The target is a DinB-like domain-containing protein from a Parcubacteria group bacterium.

Target sequence: MFNEFNFIHPKMSEKDMKSFGFWEDKDSAWHIEDVWCMAHIMHLAGVFPSVGIARKNGWNKPISNGFSEFTVGKGKKKVFILNNFA

Starting minibinder sequence: SREVRRLSQEFSDAAQEFFQLYADSNNVAAIKRDMIEILSYMVDAFGSVSPEMSDYLRRELEKVRTEDASRKELKSQMRSIRASIADFERRAQ

Structure prediction before any mutation:
């Protein structure tokens, strides 16, 4: 079983949520907050036990605009990010 | 360009319908069949607009035809293609 972690910007349009395939999962997804950085993503996805530790491990950087996907934990977790496109 | 915007919109509409239709489906054969139809159309449509994008889409189409991908892998592939087309449209603006 593949663990998926979805992070969607709260102002993402319905059209984009549907065309990227996240509409059916919108209520179970994490909603990105303005103060978040990649460390929050990594913590919530279970890669690091805290935001502070994630920051110290190189994730104190902005969340990329638009769509991002990657795997972590030797392929055990799949992270999808649908952030503002600019 | 209006042509790039129109093609991007056509793909967006097709992707939306694709994801809605297969949200709860385990029918990998039907998923592949519809992806092949959508991508084949887009390869041809981009042919005169952007040979680079048409070549990218052709490579993705070949993966669908030849790889033994799971349902989740196919959906992830569609998400990536949607992102690539959106990025291309943004750069063309």
């Amino acid at each position: 079983m593949f663990n998926e972690f979805n992070f969607i910007h709260p102002k993402m349009s319905e059209k984009d949520m549907k065309s990227f395939g996240f509409w059916e999962d919108k209520d179970s997804a994490w909603h990105i907050e303005d103060v978040w950085c990649m460390a929050h993503i990594m913590h919530l996805a279970g890669v690091f036990p805290s935001v502070g530790i994630a920051r110290k491990n190189g994730w104190n950087k902005p969340i990329s605009n638009g769509f991002s996907e990657f795997t972590v934990g030797k392929g055990k977790k799949k992270v999808f990010i649908l952030n503002n496109f600019a | 360009s209006r042509e790039v915007r129109r093609l991007s919109q056509e793909f967006s509409d097709a992707a939306q319908e694709f994801f809605q239709l297969y949200a709860d489906s385990n029918n990998v054969a039907a998923i592949k069949r519809d992806m092949i139809e959508i991508l084949s159309y887009m390869v041809d449509a981009f042919g005169s607009v952007s040979p680079e994008m048409s070549d990218y889409l052709r490579r993705e189409l070949e993966k669908v035809r030849t790889e033994d991908a799971s349902r989740k892998e196919l959906k992830s592939q569609m998400r990536s293609i949607r992102a690539s087309i959106a990025d291309f449209e943004r750069r063309a603006q």

All structures and outcomes here are computed predictions, not laboratory measurements.

## Round 1: F19L

Is F19L a gain-of-affinity replacement?

Result: No, it reduces predicted affinity. F19, on binder helix 1, rests against target S19, F20 and G21. With leucine, the binder cannot be placed reliably. In this pose, the smaller side chain may cover that stretch less well than a flat ring. The starting sequence remains the working design.

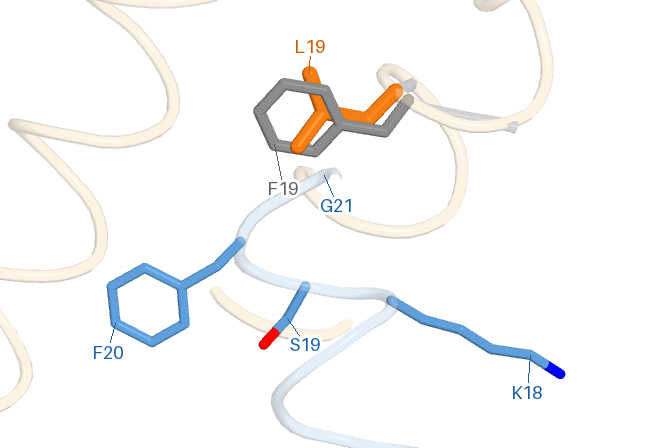
F19L beside target S19, F20 and G21, with the old side chain gray, the new one orange and target residues blue. Only one of the repeated predictions is pictured each time, with dashes for its possible hydrogen bonds; the text goes by what most predictions agree on, which may be fewer bonds.

## Round 2: F19M and S76M

Is the variant with F19M and S76M worth synthesizing for tighter binding?

Result: Probably not; predicted binding looks unchanged. Binder M19 loses the ring's contacts, while M76 on helix 4 lies against target F2, K78 and F80, where serine hardly reached the surface. The binder shifts, gaining hydrogen bonds from helix 4 and shedding other helix 1 contacts. These changes may cancel out, and neither replacement is kept.

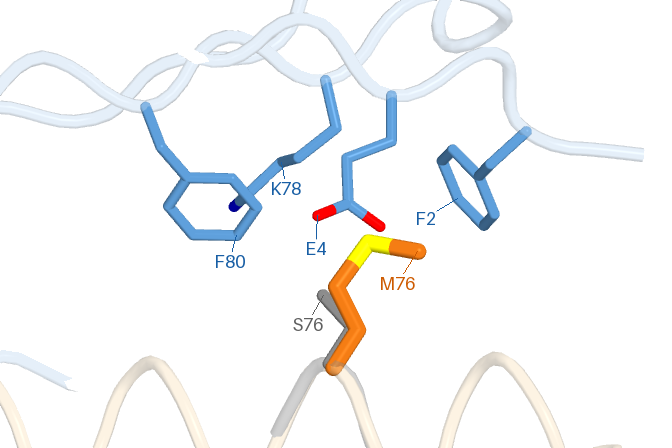
S76M with target F2, E4, K78 and F80.

## Round 3: R79Y

Is R79Y an upgrade over the working design?

Result: No, it is a predicted downgrade. R79, on binder helix 4, hydrogen-bonds to the backbone of target F20 and G21 and leans on F22. Tyrosine leaves the docking uncertain, probably because its single hydroxyl cannot replace arginine's several hydrogen-bond donors. R79 stays.

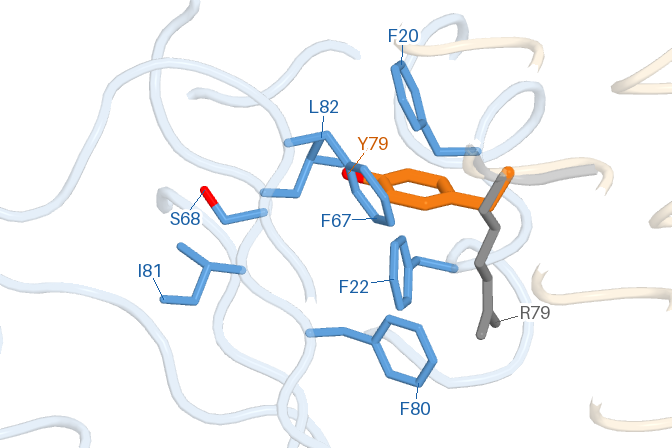
R79Y among target F20, F22, F67 and F80.

## Round 4: R82L and A83I

True or false: R82L with A83I would cost the binder some of its binding.

Result: True, binding is predicted to weaken. On binder helix 4, R82 forms a salt bridge with target D16, hydrogen-bonds to S19 and touches F20, while binder A83 sits against target F67. The pair removes a charge and adds a branched side chain at a close contact, and no dependable pose emerges. This round alone cannot assign blame, and the pair is dropped.

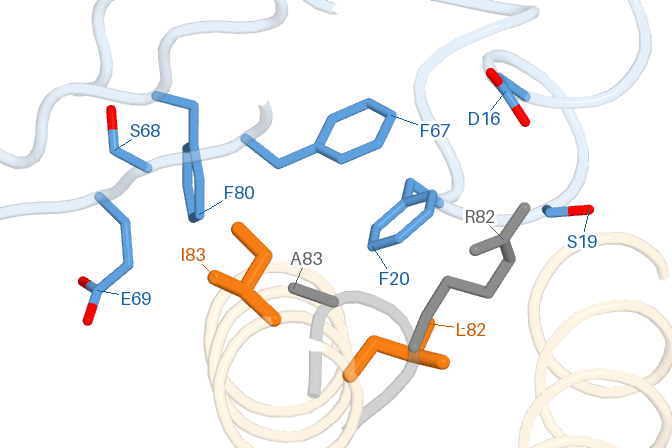
R82L and A83I near target D16, S19, F20 and F67.

## Round 5: R82L

How does R82L alone change affinity for the target?

Result: It probably raises it, according to the prediction. Binder L82 gives up arginine's polar bonds and settles against target F20 and F67, whose rings plausibly suit a hydrophobic partner. Elsewhere a few contacts lapse, but binder K75 gains a hydrogen bond to the target's G21 backbone and a salt bridge with E24.

R82L enters the working design. The comparison points to A83I as the liability in round 4, perhaps because it crowds target F67.

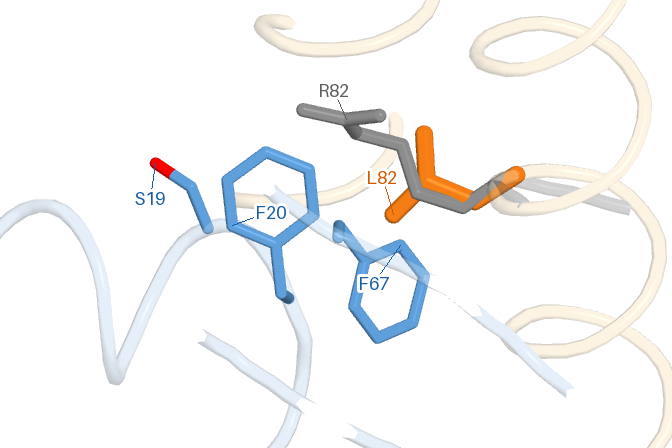
R82L beside target S19, F20 and F67.

## Round 6: S80W

What is the verdict on S80W: tighter, looser or the same binding?

Result: Much looser, as modelled. S80, on binder helix 4, hydrogen-bonds to target E69 and K78. Tryptophan removes the hydroxyl and brings a large ring to a charged spot that probably lacks room for it. The variant has no convincing placement, so S80 stays.

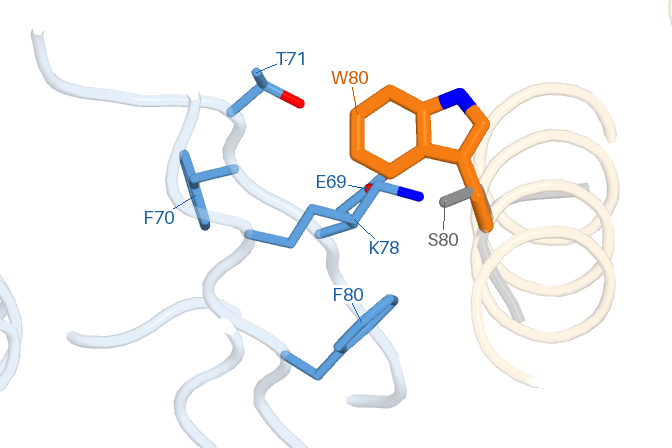
S80W with target E69, T71, K78 and F80.

## Round 7: F19N and K75I

Do F19N and K75I together bring a gain of affinity?

Result: No, they sharply reduce predicted affinity. Binder F19 covers target S19 through G21, while K75 on binder helix 4 bonds to the target's G21 backbone and pairs with E24 and D25. Asparagine lacks the ring and isoleucine the charge. Either loss could explain why the complex becomes uncertain, and neither replacement is kept.

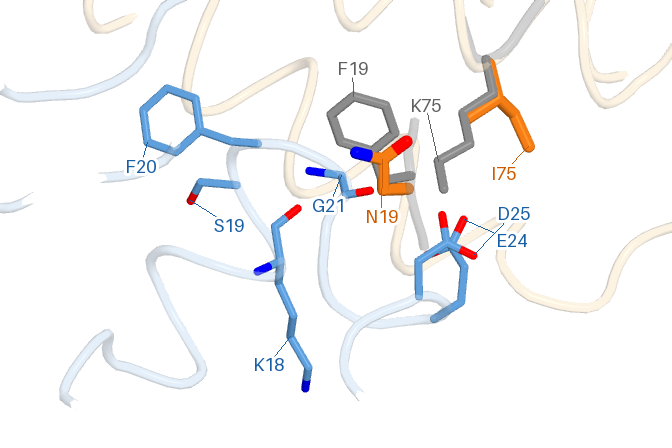
F19N and K75I near target S19, F20, G21, E24 and D25.

## Round 8: K75F

Is the K75F variant worth making if the goal is tighter binding?

Result: No, it is expected to bind far worse. Phenylalanine can reproduce neither the lysine's salt bridges to target E24 and D25 nor its hydrogen bond to G21, and no reliable pose is found. In the current arrangement, this acidic loop seems to need a positive partner. K75 stays.

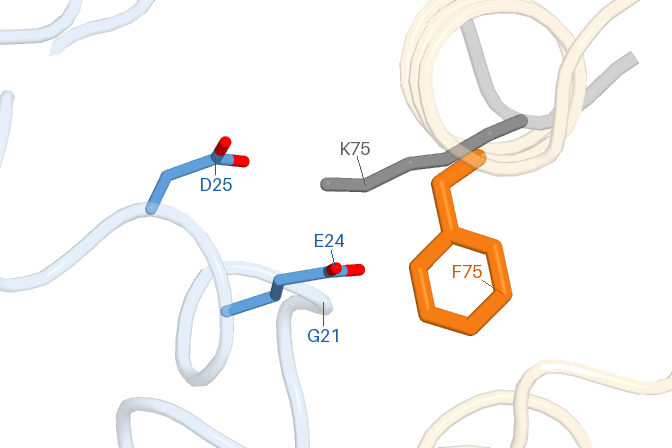
K75F beside target G21, E24 and D25.

## Round 9: S76A

Is S76A an upgrade over the working design?

Result: No, it is a large predicted downgrade. In the working design, binder S76 now hydrogen-bonds to target E4 and K78. Alanine removes only the hydroxyl, yet the binder's position becomes doubtful. This suggests that those bonds matter and that a methyl group offers nothing in exchange. S76 stays.

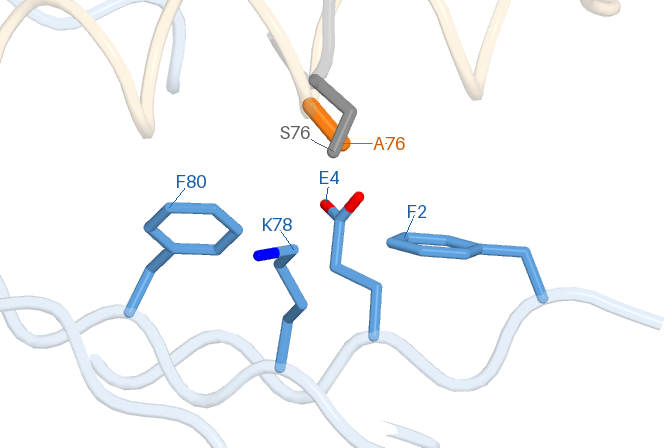
S76A with target F2, E4, K78 and F80.

## Round 10: S76R

True or false: S76R would cost the binder some of its binding.

Result: True, and the predicted loss is large. Serine's bonds to target E4 and K78 give way to no clear docking. Arginine could in principle pair with E4, but it brings bulk and positive charge near K78. Length alone is an unlikely explanation, since neutral methionine is tolerated alongside F19M in round 2, albeit in another pose. S76R is dropped.

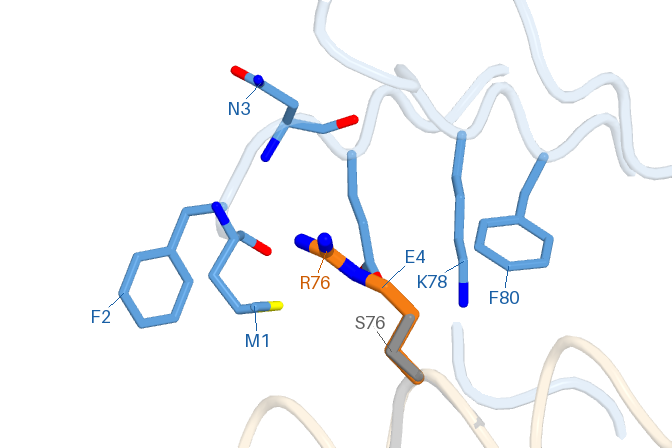
S76R near target F2, E4, K78 and F80.

## Round 11: S76N and S80K

How do S76N and S80K together change affinity?

Result: They probably lower it greatly, by the prediction. The two binder serines share hydrogen bonds with target E4, E69 and K78, and the variant has no trustworthy pose. Both replacements are polar, but their longer side chains may not fit the same bonding geometry. Their effects cannot be separated, and both serines stay.

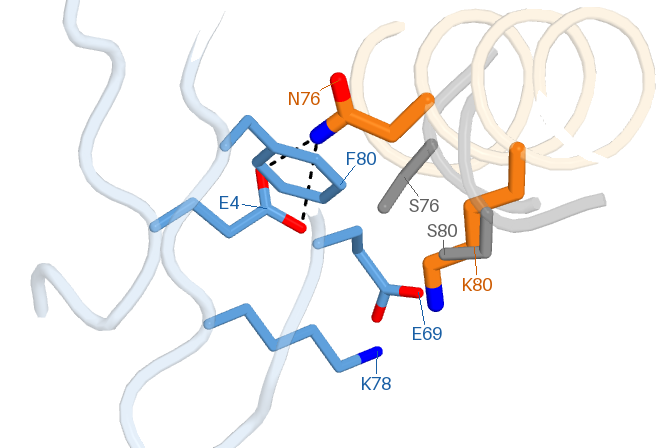
S76N and S80K with target E4, E69, K78 and F80.

## Round 12: R79D

What is the verdict on R79D: tighter, looser or the same?

Result: Far looser in the prediction. Binder R79 now forms a salt bridge with target E4, hydrogen-bonds to N6 and the F20 backbone, and lies against G21 and F80. Aspartate is short and negative, and yields no settled complex. Together with R79Y, this suggests the site needs arginine's reach, charge and hydrogen-bond donors. R79 stays.

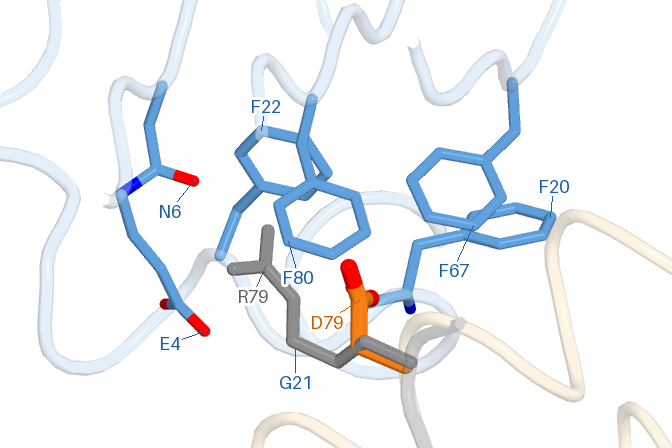
R79D among target E4, N6, F20, G21 and F80.

## Round 13: A15Q

Is A15Q a gain-of-affinity replacement?

Result: Yes, predicted affinity improves. A15, on binder helix 1, only grazes target S19, and glutamine makes no lasting contact, so its own interactions do not explain the gain. The pose shifts, however. Binder Q16 and F19 lose their packing around target S19 and F20, while binder A83 meets target F20, A86 meets target S19, and R79 gains a salt bridge with target D25. The benefit may come from helix 4 taking over more of the interface. A15Q is carried forward.

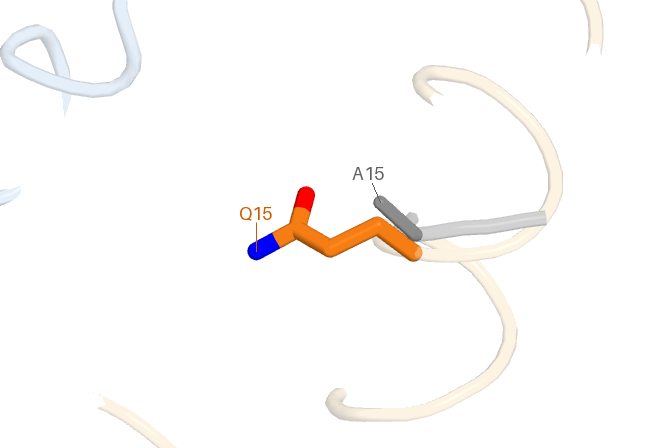
A15Q, with no target residue near enough to be drawn.

## Round 14: F19L and Q20A

Is the variant with F19L and Q20A worth synthesizing for tighter binding?

Result: Yes, likely worth it, as modelled binding improves. Neither F19 nor Q20 on binder helix 1 holds a steady contact in the working design. After the change, L19 just brushes target E24 and A20 remains unengaged, so the contacts explain little and neither replacement can take the credit.

Both join the working design. F19L hurts in round 1, but may be acceptable here because the ring no longer has packing to lose.

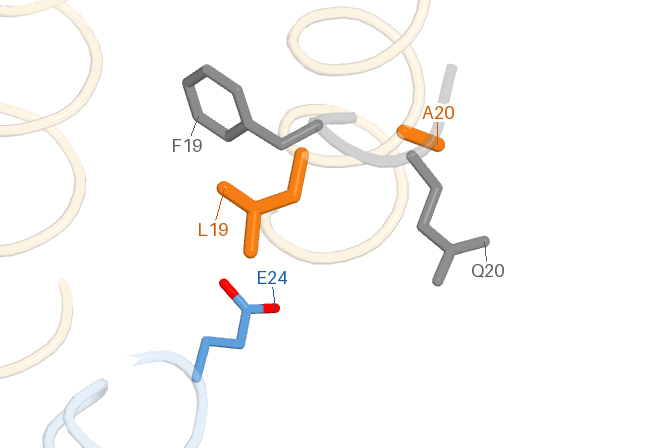
F19L and Q20A with target E24.

## Round 15: K63R and F88A

Is K63R with F88A an upgrade over the working design?

Result: Yes, it is a predicted upgrade. K63R keeps a positive charge on binder helix 3, and F88A removes a large ring from helix 4. Neither position makes a steady target contact before or after. An effect on how the helices sit together is possible, but the contacts do not explain the gain. Both are carried forward.

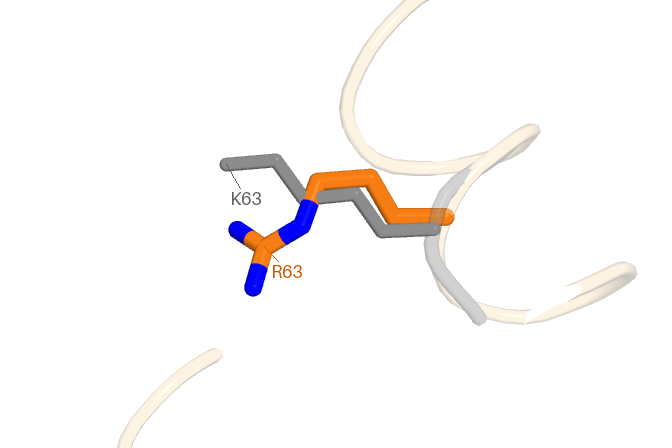
K63R, with no target residue close enough to appear.

## Round 16: F11L

True or false: F11L would cost the binder some of its binding.

Result: True, computed binding weakens. Position 11, on binder helix 1, has no lasting target contact with either side chain. Elsewhere, binder K75 gains a salt bridge with target D25 and L82 gains contact with target F20, while R79 loses its packing against target G21. These mixed changes give no clear cause, though the ring may support the binder's own fold. F11 stays.

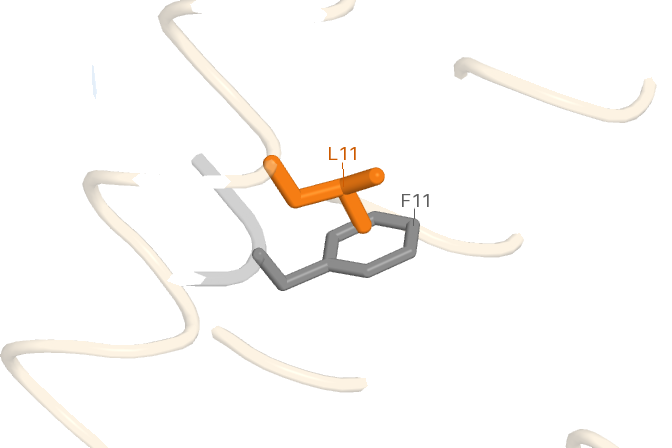
F11L, with no target residue near enough to show.

## Round 17: S80W

How does S80W change affinity in the present working design?

Result: It is predicted to lower it greatly. Binder S80 still hydrogen-bonds to target E69, and tryptophan again leaves the binder without a reliable placement. Seeing the same loss as in round 6, despite the intervening replacements, suggests that this site has little room for bulk. S80 stays.

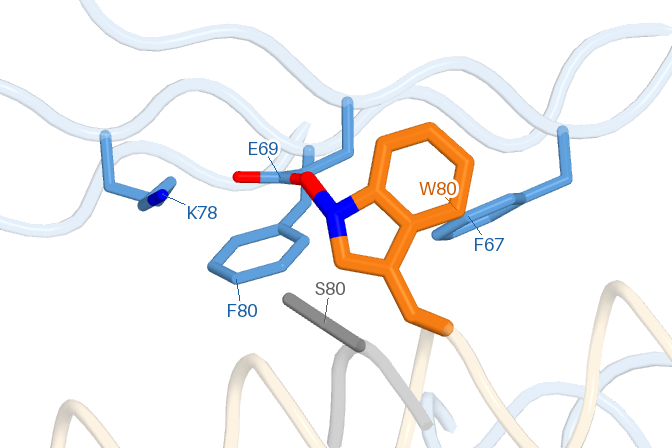
S80W beside target F67, E69, K78 and F80.

## The final design

The best design overall comes from round 15. It carries A15Q, F19L, Q20A, K63R, R82L and F88A, has a confidently modelled interface, and is predicted to bind far better than the start.

Final sequence: SREVRRLSQEFSDAQQEFLALYADSNNVAAIKRDMIEILSYMVDAFGSVSPEMSDYLRRELERVRTEDASRKELKSQMRSILASIADAERRAQ

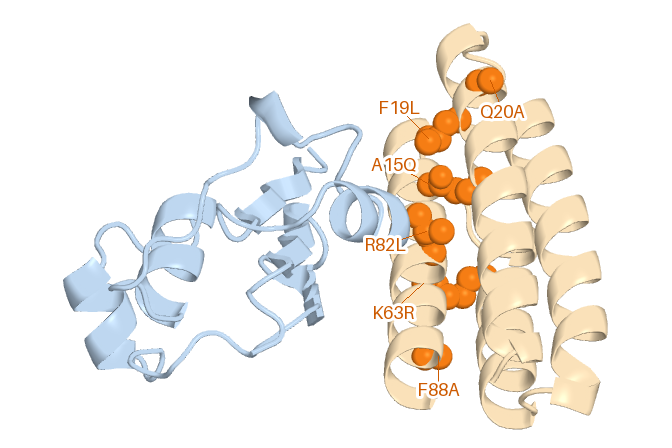
The whole final complex, with the target pale blue, the binder pale orange and side chains that differ from the start as orange spheres.

## What does this target want from a binder?

The predictions favor an interface carried by binder helix 4, with arginine at position 79 at its center. In the final design, R79 pairs with target E4 and D25, hydrogen-bonds to N6 and the G21 backbone, and rests against F22 and F80. At one end of the contact, binder K72, E73 and S76 meet target F2. At the other, binder R90 pairs with target D16 and touches F85. Positions 72, 73 and 90 are untested.

Around the arginine, small side chains are favored: serine at binder positions 76 and 80, near the target's charged E4, E69 and K78, and alanine at 83 against target F20 and F67. Binder A86, also untested, lies on target S19 and F20. Leucine does better than arginine at binder position 82, although it is not among the final contacts.

The predictions argue against tyrosine or aspartate at binder position 79, tryptophan at 80, alanine or arginine at 76, and probably added bulk at 83. Binder F19 and K75 are best left alone while they engage the target's S19 to D25 stretch, but that role depends on the pose. Replacements with no direct contact can also help or hurt, so each is best judged in the design that will carry it.